# Ranking antibody variants against a GIY-YIG endonuclease

This antibody Fv covers a patch on a GIY-YIG endonuclease from Orbiliaceae where an acidic helix near the C-terminus runs through a proline-containing loop into the last strand. Neighboring strands and loops add a mix of hydrophobic, polar and basic side chains.

Target sequence: MPRAKKPTVDKLVATEVPTGRTDSAIIITLSKEELQKYIDREKTYFFRINPWNQNVTKVWLYIKDPIKCITHVAVVGPLKARGDLGPLGRSNAAFNSGILNNGRHKFKAAYEVTSILKLAREMEFMHIIENRYSKPTANGNVYADKMMSDELEEVPLQIIF

Starting Fv: VH: QLQLQESGPGLVKPSETLTLTCTVSGGSISSGYAEWVWIRQPPGKGLEWIGHISYEGISNYNPSLKSRVTVSVDTSKNQFSLKLNSVAATDTALYYCARRDLSSGKRTLDIWGQGTLVTVSS VL: QSALTQPASVSGSPGQSITISCTGTSYDIGNYDKVSWYQQHPGKAPELMIYKVSNRPSGVSDRFSGSKSGNTASLTISGLQAEDEADYYCSSTNVLRQYVFGGGTKLTVL

Structure prediction before any mutation:
């Protein structure tokens, strides 16, 4: 029997990968409190306005002031669109319905966080700037610089979950 | 030239704890691009990763053994150790320590000890 | 959880070439370049022969070569010699940096 085709992935336009950046890793910014919610499994999805490149499997976590370091990496699952998330949890329900607090929910893409690993040695903001690597931003899908990604891959990682 | 040597008992009774130590010589265990690894090989069978540790103390374990295994490092003695609790006959194996090289995008076990046979028997 | 699949045995005559296959998934071989091959003679520890799919460490003969296509990595040994008789293991590192080993292949030189 043929399966119904889901209409979600083909409608979304991924953030373009700039020249000199990898298409396999993203940098996002979290507070220390937000990171802890993912570690505690209170949050299980990254919600994004726009999807990232389909090859992305790793998300480097830059923890903002006062930490100002990349401290962790998340392993992520494939793109999920509205209606695709499991029914449990208020965040999933709001994403699926497209309604938040009687308004339109702005996020159109979700990525399950399947693992978090901790770097044995953090990458500091000043090191990122001094080497002219991809700067972390508050809201964007920032693809990692190729050399930055190579440097991070040499650091031992502790599996959190 | 960096060398690794396993030491510990050759015979352990069921339900007891197996403890092995790996001594690193000809180089330092405190390398930022190295992980220190325990691997075992049951008689006539293949290789099985047990766990590993960095000199900073970052450890990871094979999920199938995680509940019974601890790997630790003592940088002052240039050693790392394996503790495997509640052993059974199926834990009989040749136990190796090895170095994993992370540099330049490698994920290689480039230096191995000679191995030490551990038999679990009444 | 997943293991890499290797043939249990292969054989060849001196001077011939042989190939040992290692099949996994996109999560350990297909999308990653961290495939290694180890040679183990009886009674001895494994030795690294190939890393990052096709690279040879210093001191390893150029008779040993590695390649990958899709989810299958291959070790090729050309100009077989008696001392090549050994067990051969492939390995890869998954996305969590955990080790995945193949079951091993016994090479017999006839």
């Amino acid at each position: 029997m043929p399966r119904a085709k889901k209409p979600t992935v083909d409608k979304l336009v991924a953030t373009e990968v700039p020249t000199g950046r990898t298409d396999s890793a993203i940098i996002i910014t979290l507070s220390k409190e937000e990171l802890q919610k993912y570690i505690d499994r209170e949050k299980t999805y990254f919600f994004r306005i726009n999807p990232w490149n389909q090859n992305v499997t790793k998300v480097w976590l830059y923890i903002k002031d006062p930490i100002k370091c990349i401290t962790h990496v998340a392993v992520v699952g494939p793109l999920k669109a509205r209606g695709d998330l499991g029914p449990l949890g208020r965040s999933n329900a709001a994403f699926n319905s497209g309604i938040l607090n009687n308004g339109r929910h702005k996020f159109k893409a979700a990525y399950e966080v399947t693992s978090i690993l901790k770097l044995a040695r953090e990458m500091e903001f000043m090191h990122i700037i001094e080497n002219r690597y991809s700067k972390p931003t508050a809201n964007g899908n920032v693809y990692a610089d190729k050399m930055m990604s190579d440097e991070l891959e040499e650091v031992p990682l502790q599996i959190i979950f | 030239q960096l060398q690794l040597q396993e030491s510990g008992p050759g015979l352990v009774k069921p339900s007891e704890t197996l403890t092995l130590t790996c001594t690193v010589s000809g180089g330092s265990i405190s390398s930022g691009y190295a992980e220190w690894v325990w691997i075992r090989q049951p008689p006539g069978k293949g290789l099985e990763w047990i766990g590993h540790i960095s000199y900073e103390g970052i450890s990871n374990y094979n999920p199938s053994l995680k509940s019974r295994v601890t790997v630790s490092v003592d940088t002052s003695k240039n050693q790392f150790s394996l503790k495997l609790n509640s052993v059974a006959a199926t834990d009989t194996a040749l136990y190796y320590c090895a170095r994993r090289d992370l540099s330049s995008g490698k994920r290689t076990l480039d230096i191995w000890g000679q191995g030490t046979l551990v038999t679990v028997s009444s | 959880q997943s293991a890499l699949t290797q043939p249990a045995s292969v054989s060849g005559s001196p001077g011939q070439s042989i190939t040992i296959s290692c099949t996994g998934t996109s999560y350990d071989i297909g999308n990653y370049d961290k495939v290694s091959w180890y040679q183990q003679h009886p009674g001895k520890a494994p030795e690294l022969m190939i890393y990052k799919v096709s690279n040879r460490p210093s001191g390893v003969s150029d008779r040993f070569s590695g390649s990958k296509s899709g989810n299958t990595a291959s070790l090729t040994i050309s100009g077989l010699q008696a001392e090549d008789e050994a067990d051969y293991y492939c390995s890869s590192t998954n996305v969590l940096r955990q080790y995945v080993f193949g079951g091993g292949t016994k090479l017999t030189v006839l």

All structures and outcomes here are computed, with no affinity measurements behind them. HC and LC mark the antibody's heavy and light chains, and numbering is sequential along each chain. Each mutant is built on the running best, initially the starting Fv, and compared with it.

## 1. HC N60E

HC N60, in CDR-H2, hydrogen-bonds to the backbone of target L157 and I159 and rests against I159. Given HC N60E, the model would expect greatly diminished binding.

No reliable pose emerges. Glutamate cannot donate hydrogen bonds as an amide does, and its charge probably sits badly beside backbone carbonyls.

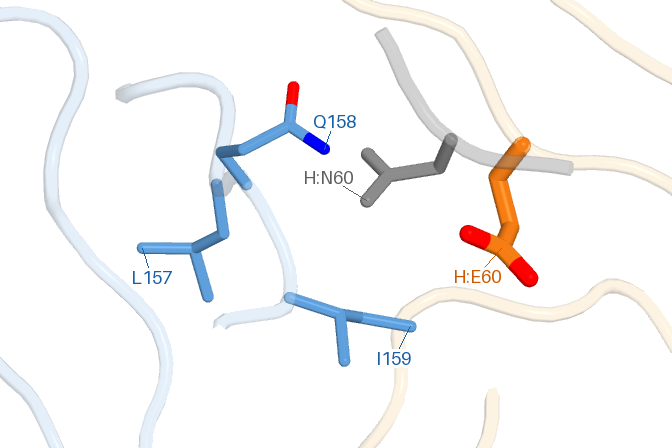
HC N60E beside target L157, Q158 and I159, with the old side chain gray, the new one orange and target residues blue. Dashes in these pictures mark polar contacts in a single prediction; the text counts only contacts that most of the models share.

## 2. HC N60W

Tryptophan replaces the same asparagine against target L157 and I159. With HC N60W, the Fv is predicted to bind far more loosely.

Again the complex cannot be placed with confidence. The indole is likely too bulky, and together with the glutamate result this suggests a preference for something small and neutral.

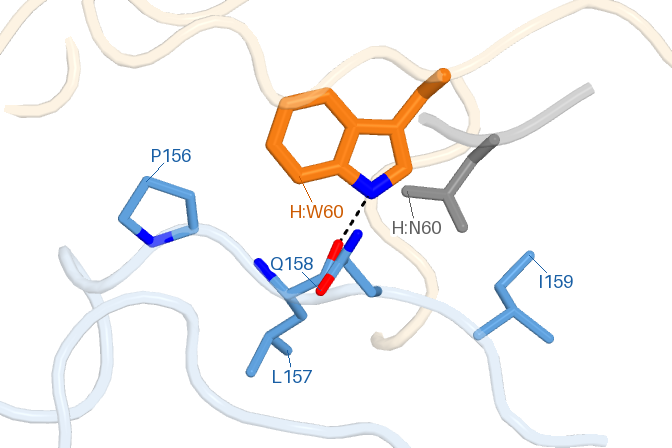
HC N60W with target P156, L157, Q158 and I159.

## 3. LC R97K

LC R97, in CDR-L3, lies against target E153 and L157, forms a salt bridge with E153 and hydrogen-bonds to the V155 backbone. The LC R97K variant loses much of its predicted affinity.

There is no trustworthy pose to inspect. Lysine keeps the charge but lacks the flat guanidinium group, so positive charge alone appears insufficient here.

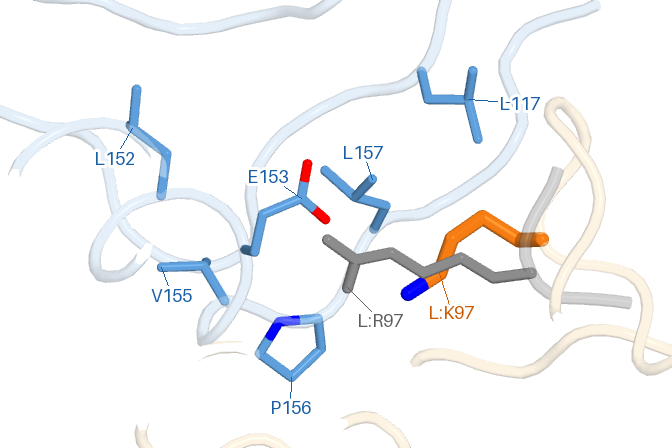
LC R97K with target residues including E153, V155 and L157.

## 4. HC S59T

HC S59, in CDR-H2, makes a backbone hydrogen bond to target Q158. If you make HC S59T, predicted binding goes up, and this mutant becomes the running best.

The threonine has no consistent target contact, and HC N60 loses both its bond to target L157 and its packing against I159. The contacts do not explain the gain, though a beta-branched residue might favor a useful local conformation.

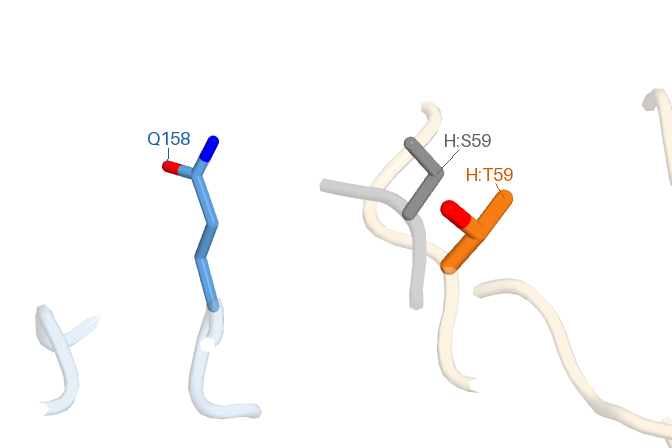
HC S59T beside target Q158.

## 5. LC L96T

LC L96, in CDR-L3, leans on target L117. Given LC L96T, the model would expect much weaker binding.

Threonine only grazes target V75, S115, L117 and I159. It is probably too short and polar for this largely hydrophobic patch, and the return of the HC N60 bond to target L157 does not compensate.

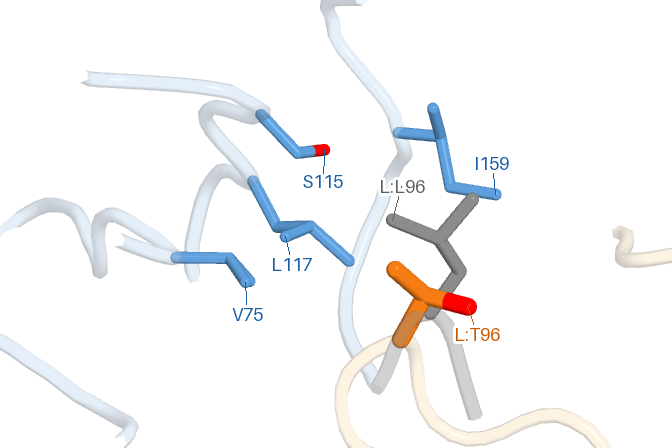
LC L96T with target V75, S115, L117 and I159.

## 6. HC L109I

HC L109, in CDR-H3, makes no lasting contact with the target. With HC L109I, the Fv is predicted to bind much like the running best, so leucine stays.

Isoleucine makes none either, and exchanging similar hydrophobic residues off the interface presumably disturbs little.

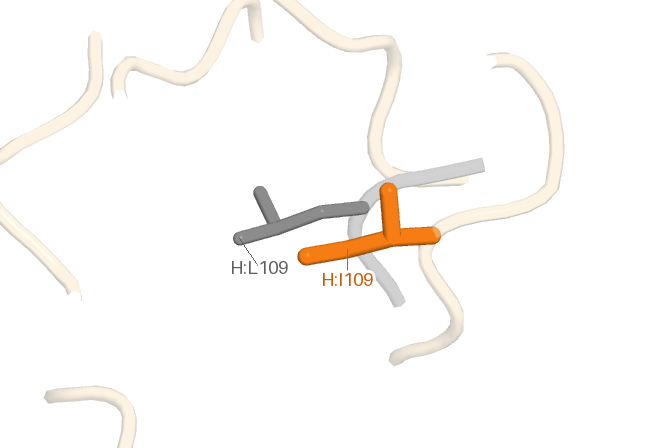
HC L109I, with no target residue near enough to draw.

## 7. HC G32A

HC G32, in CDR-H1, hydrogen-bonds through its backbone to target R121. The HC G32A variant roughly keeps its predicted affinity and is not carried forward.

Alanine makes the same bond, and there seems to be room for its methyl group.

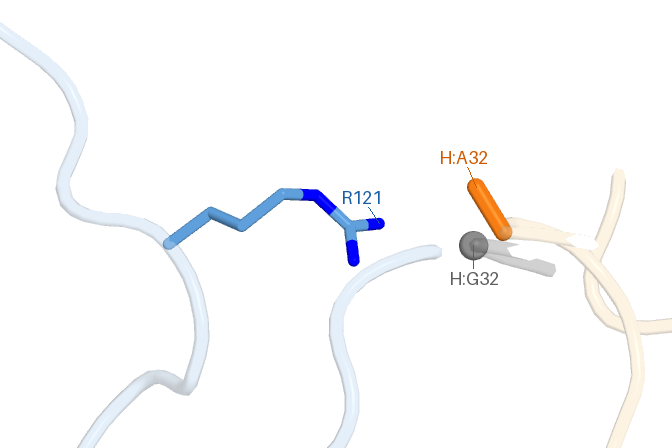
HC G32A beside target R121.

## 8. HC S54F

HC S54, in CDR-H2, sits against target P156. If you make HC S54F, modelled binding stays about level, and serine is retained.

Phenylalanine also touches P156. Elsewhere, LC K34 gains contact with target E153, LC D33 approaches the like-charged target D150, and HC E56 loses its salt bridge to target R121. These changes may offset one another.

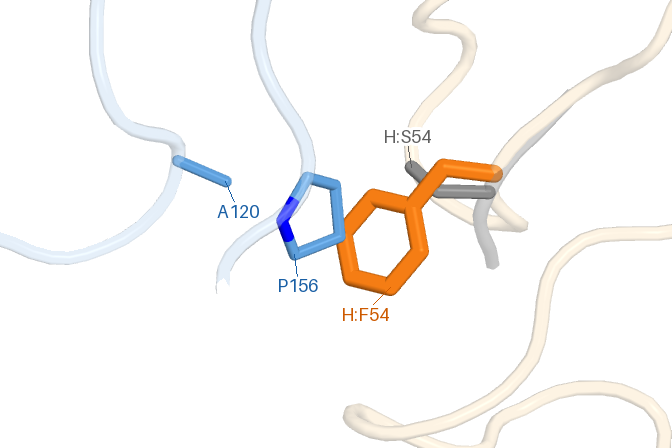
HC S54F with target A120 and P156.

## 9. LC Y99Q

LC Y99, in CDR-L3, has no stable target contact. Given LC Y99Q, the model would expect improved binding, and the mutation joins HC S59T in the running best.

Glutamine also stays off the target. However, LC Y27 now meets target V75, and LC D33 forms a salt bridge with target K146 while nearing the acidic D150. The benefit is probably indirect, perhaps through a repositioned CDR-L1.

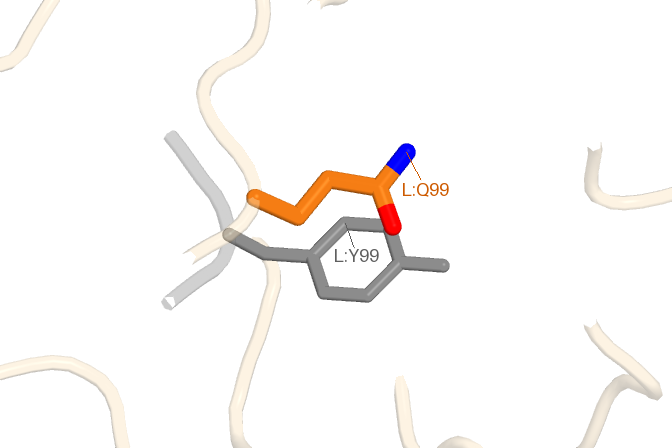
LC Y99Q, with no target residue within drawing range.

## 10. LC R97N

In the running best, LC R97 bonds to the backbone of target L152 and V155, touches E153 and L157, and pairs with the charge of E153. With LC R97N, the Fv is predicted to bind more tightly, so this mutation is kept too.

Asparagine merely brushes target L117 and L157. New packing appears between HC E35 and target P156, HC N60 and target I159, and LC N31 and target N55. HC E56 and LC D33 lose their salt bridges, but the latter also escapes target D150.

A short, neutral residue may let the surrounding loops settle, whereas lysine may keep much of arginine's length without its bonding geometry. That comparison is tentative, because lysine was tried in a different background.

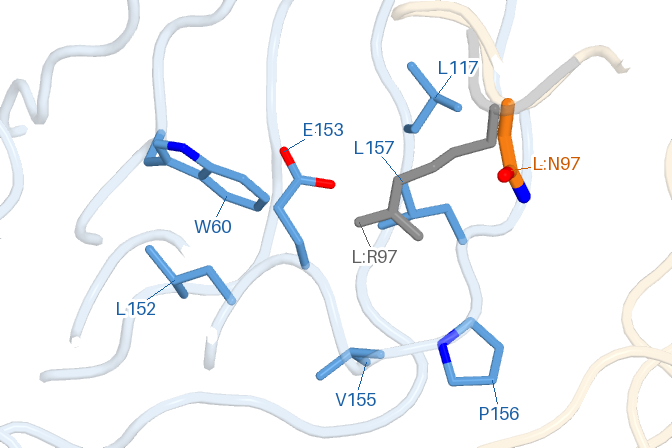
LC R97N with target residues including L117, E153, V155 and L157.

## 11. HC I58Q

HC I58, in CDR-H2, nestles against target A120 and Q158. The HC I58Q variant suffers a large loss of predicted affinity.

The pose shifts, glutamine finds no steady partner, and LC N31 loses contact with target T57. A long, flexible polar side chain may fit poorly at this spot.

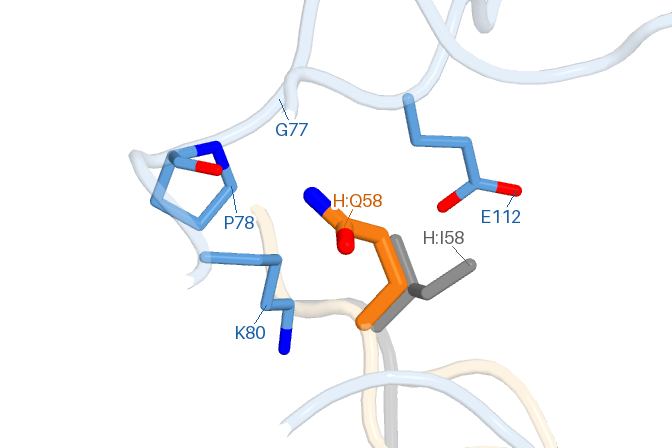
HC I58Q, with the old binder overlaid on the new pose, near target G77, P78, K80 and E112.

## 12. HC S104K

HC S104, in CDR-H3, makes a backbone hydrogen bond to target E154. If you make HC S104K, computed binding essentially stays put, as does the running best.

The bond persists, and lysine adds no salt bridge. The main chain appears to do the work here.

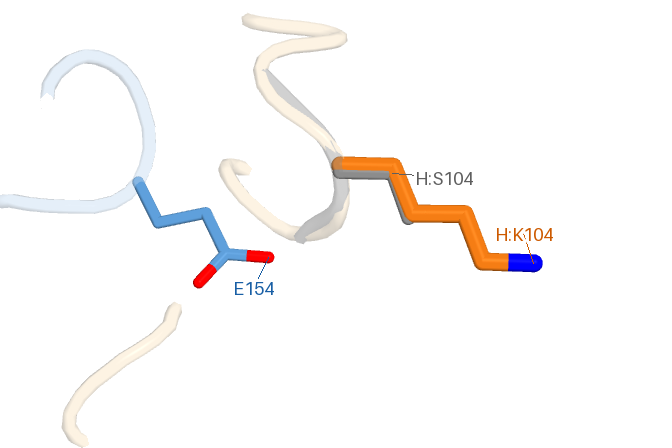
HC S104K beside target E154.

## 13. HC G32S

HC G32 still holds target R121 through its backbone. Given HC G32S, the model would expect largely unaltered binding, and glycine remains.

Serine preserves that bond, as alanine does, suggesting that small side chains are interchangeable here. The HC E56 salt bridge to target R121 returns without evident benefit.

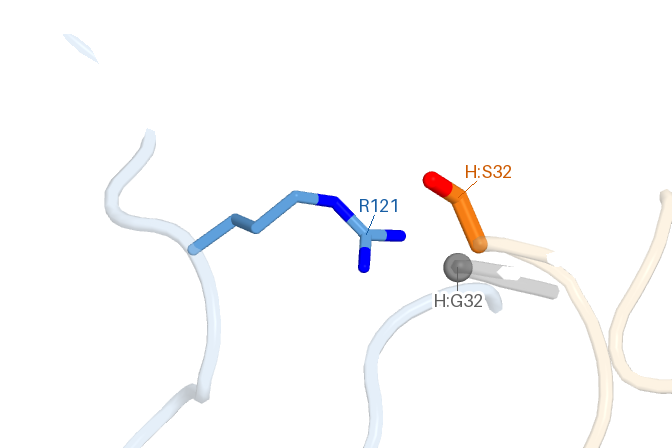
HC G32S beside target R121.

## 14. HC L102R

HC L102, in CDR-H3, lies across target E154 and P156. With HC L102R, the Fv is predicted to bind more loosely.

Arginine keeps those contacts and bonds to the E154 backbone, but brings its charge close to target R121. Packing by HC E35, HC N60 and LC L96 is lost. Repulsion and poorer packing probably outweigh the gains, which include the HC E56 salt bridge and LC K68 contacts with target T22.

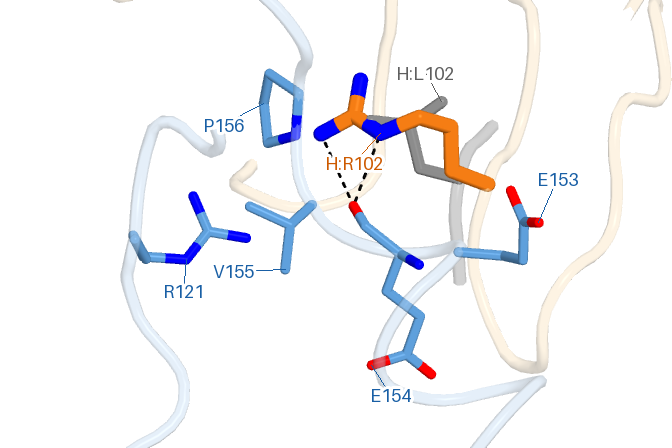
HC L102R with target residues including R121, E154 and P156.

## 15. HC I58S

Serine now replaces the isoleucine against target A120 and Q158. The HC I58S variant keeps about the same predicted affinity and is not adopted.

Serine still touches Q158. HC E35 bonds to the target L157 backbone, HC T59 makes a backbone bond to target Q158, and LC N97 settles against L157. These may offset the lost A120 contact, so glutamine's problem looks more like fit than polarity alone.

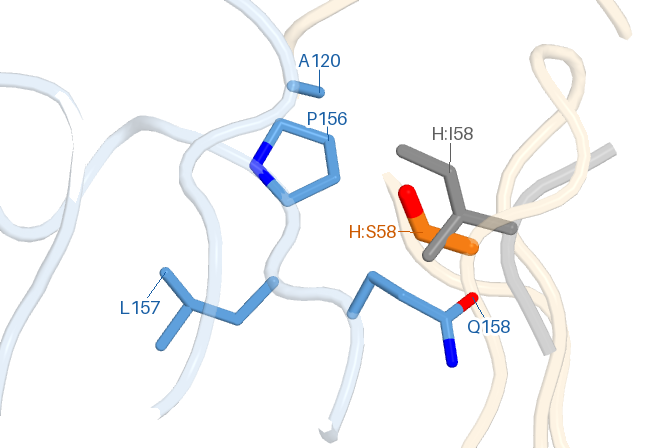
HC I58S with target A120, P156, L157 and Q158.

## 16. HC Y33H

HC Y33, in CDR-H1, rests on target E154. If you make HC Y33H, predicted binding hardly moves, and tyrosine stays.

Histidine keeps the packing and adds a bond to the E154 backbone, while HC E56 again pairs with target R121. Either ring seems adequate, perhaps because the added polar contacts only repay the cost of displacing water.

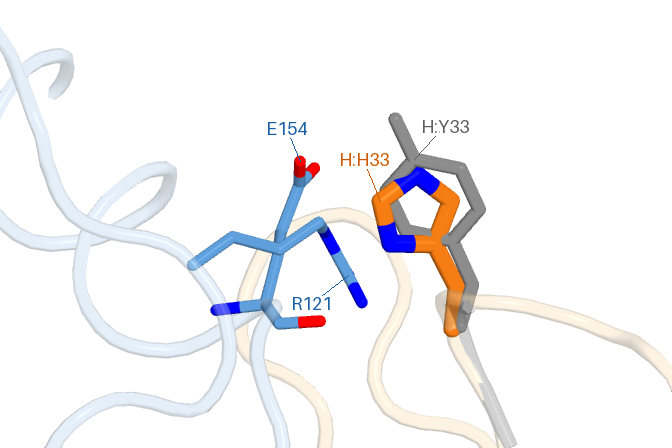
HC Y33H with target R121 and E154.

## The top-ranked design and what the target wants

The best of the series is HC S59T + LC R97N + LC Y99Q, which has a confidently modelled interface and is predicted to bind far better than the starting Fv.

Final Fv: VH: QLQLQESGPGLVKPSETLTLTCTVSGGSISSGYAEWVWIRQPPGKGLEWIGHISYEGITNYNPSLKSRVTVSVDTSKNQFSLKLNSVAATDTALYYCARRDLSSGKRTLDIWGQGTLVTVSS VL: QSALTQPASVSGSPGQSITISCTGTSYDIGNYDKVSWYQQHPGKAPELMIYKVSNRPSGVSDRFSGSKSGNTASLTISGLQAEDEADYYCSSTNVLNQQVFGGGTKLTVL

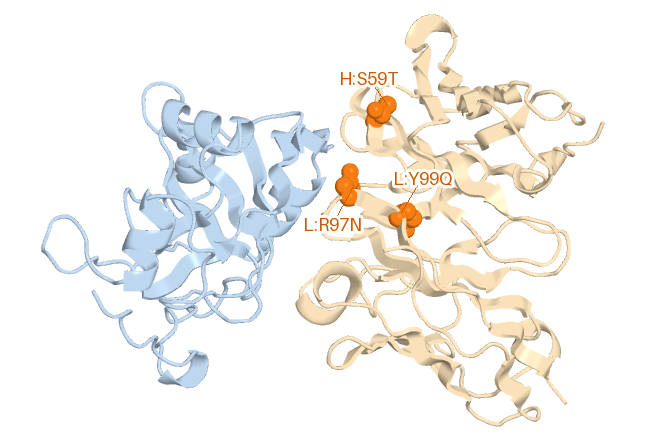
The whole final complex, with the target pale blue, the binder pale orange and side chains that differ from the start as orange spheres.

The predictions favor close packing along target E153 to I159. HC Y33, E35, S54 and L102 cover target E154 and P156, HC I58 and N60 follow the last strand, and HC R107 pairs with target E153. LC Y27, N31, Y32, V95 and L96 cover the patch around target N55, T57, K58 and V75, while LC K52 pairs with target D150.

Among the positions varied, the preferences are for a small neutral amide at HC 60, leucine at LC 96 and HC 102, and isoleucine or serine at HC 58. HC 32 and HC 104 act through their backbones and tolerate the substitutions tried. Threonine at HC 59, asparagine at LC 97 and glutamine at LC 99 are favored despite little direct contact, probably because they help other residues sit well.

The predictions argue against bulk or negative charge at HC 60, glutamine at HC 58, a short polar residue at LC 96, lysine at LC 97, and positive charge at HC 102 near target R121. An extra salt bridge or hydrogen bond is not enough to expect tighter binding on this surface.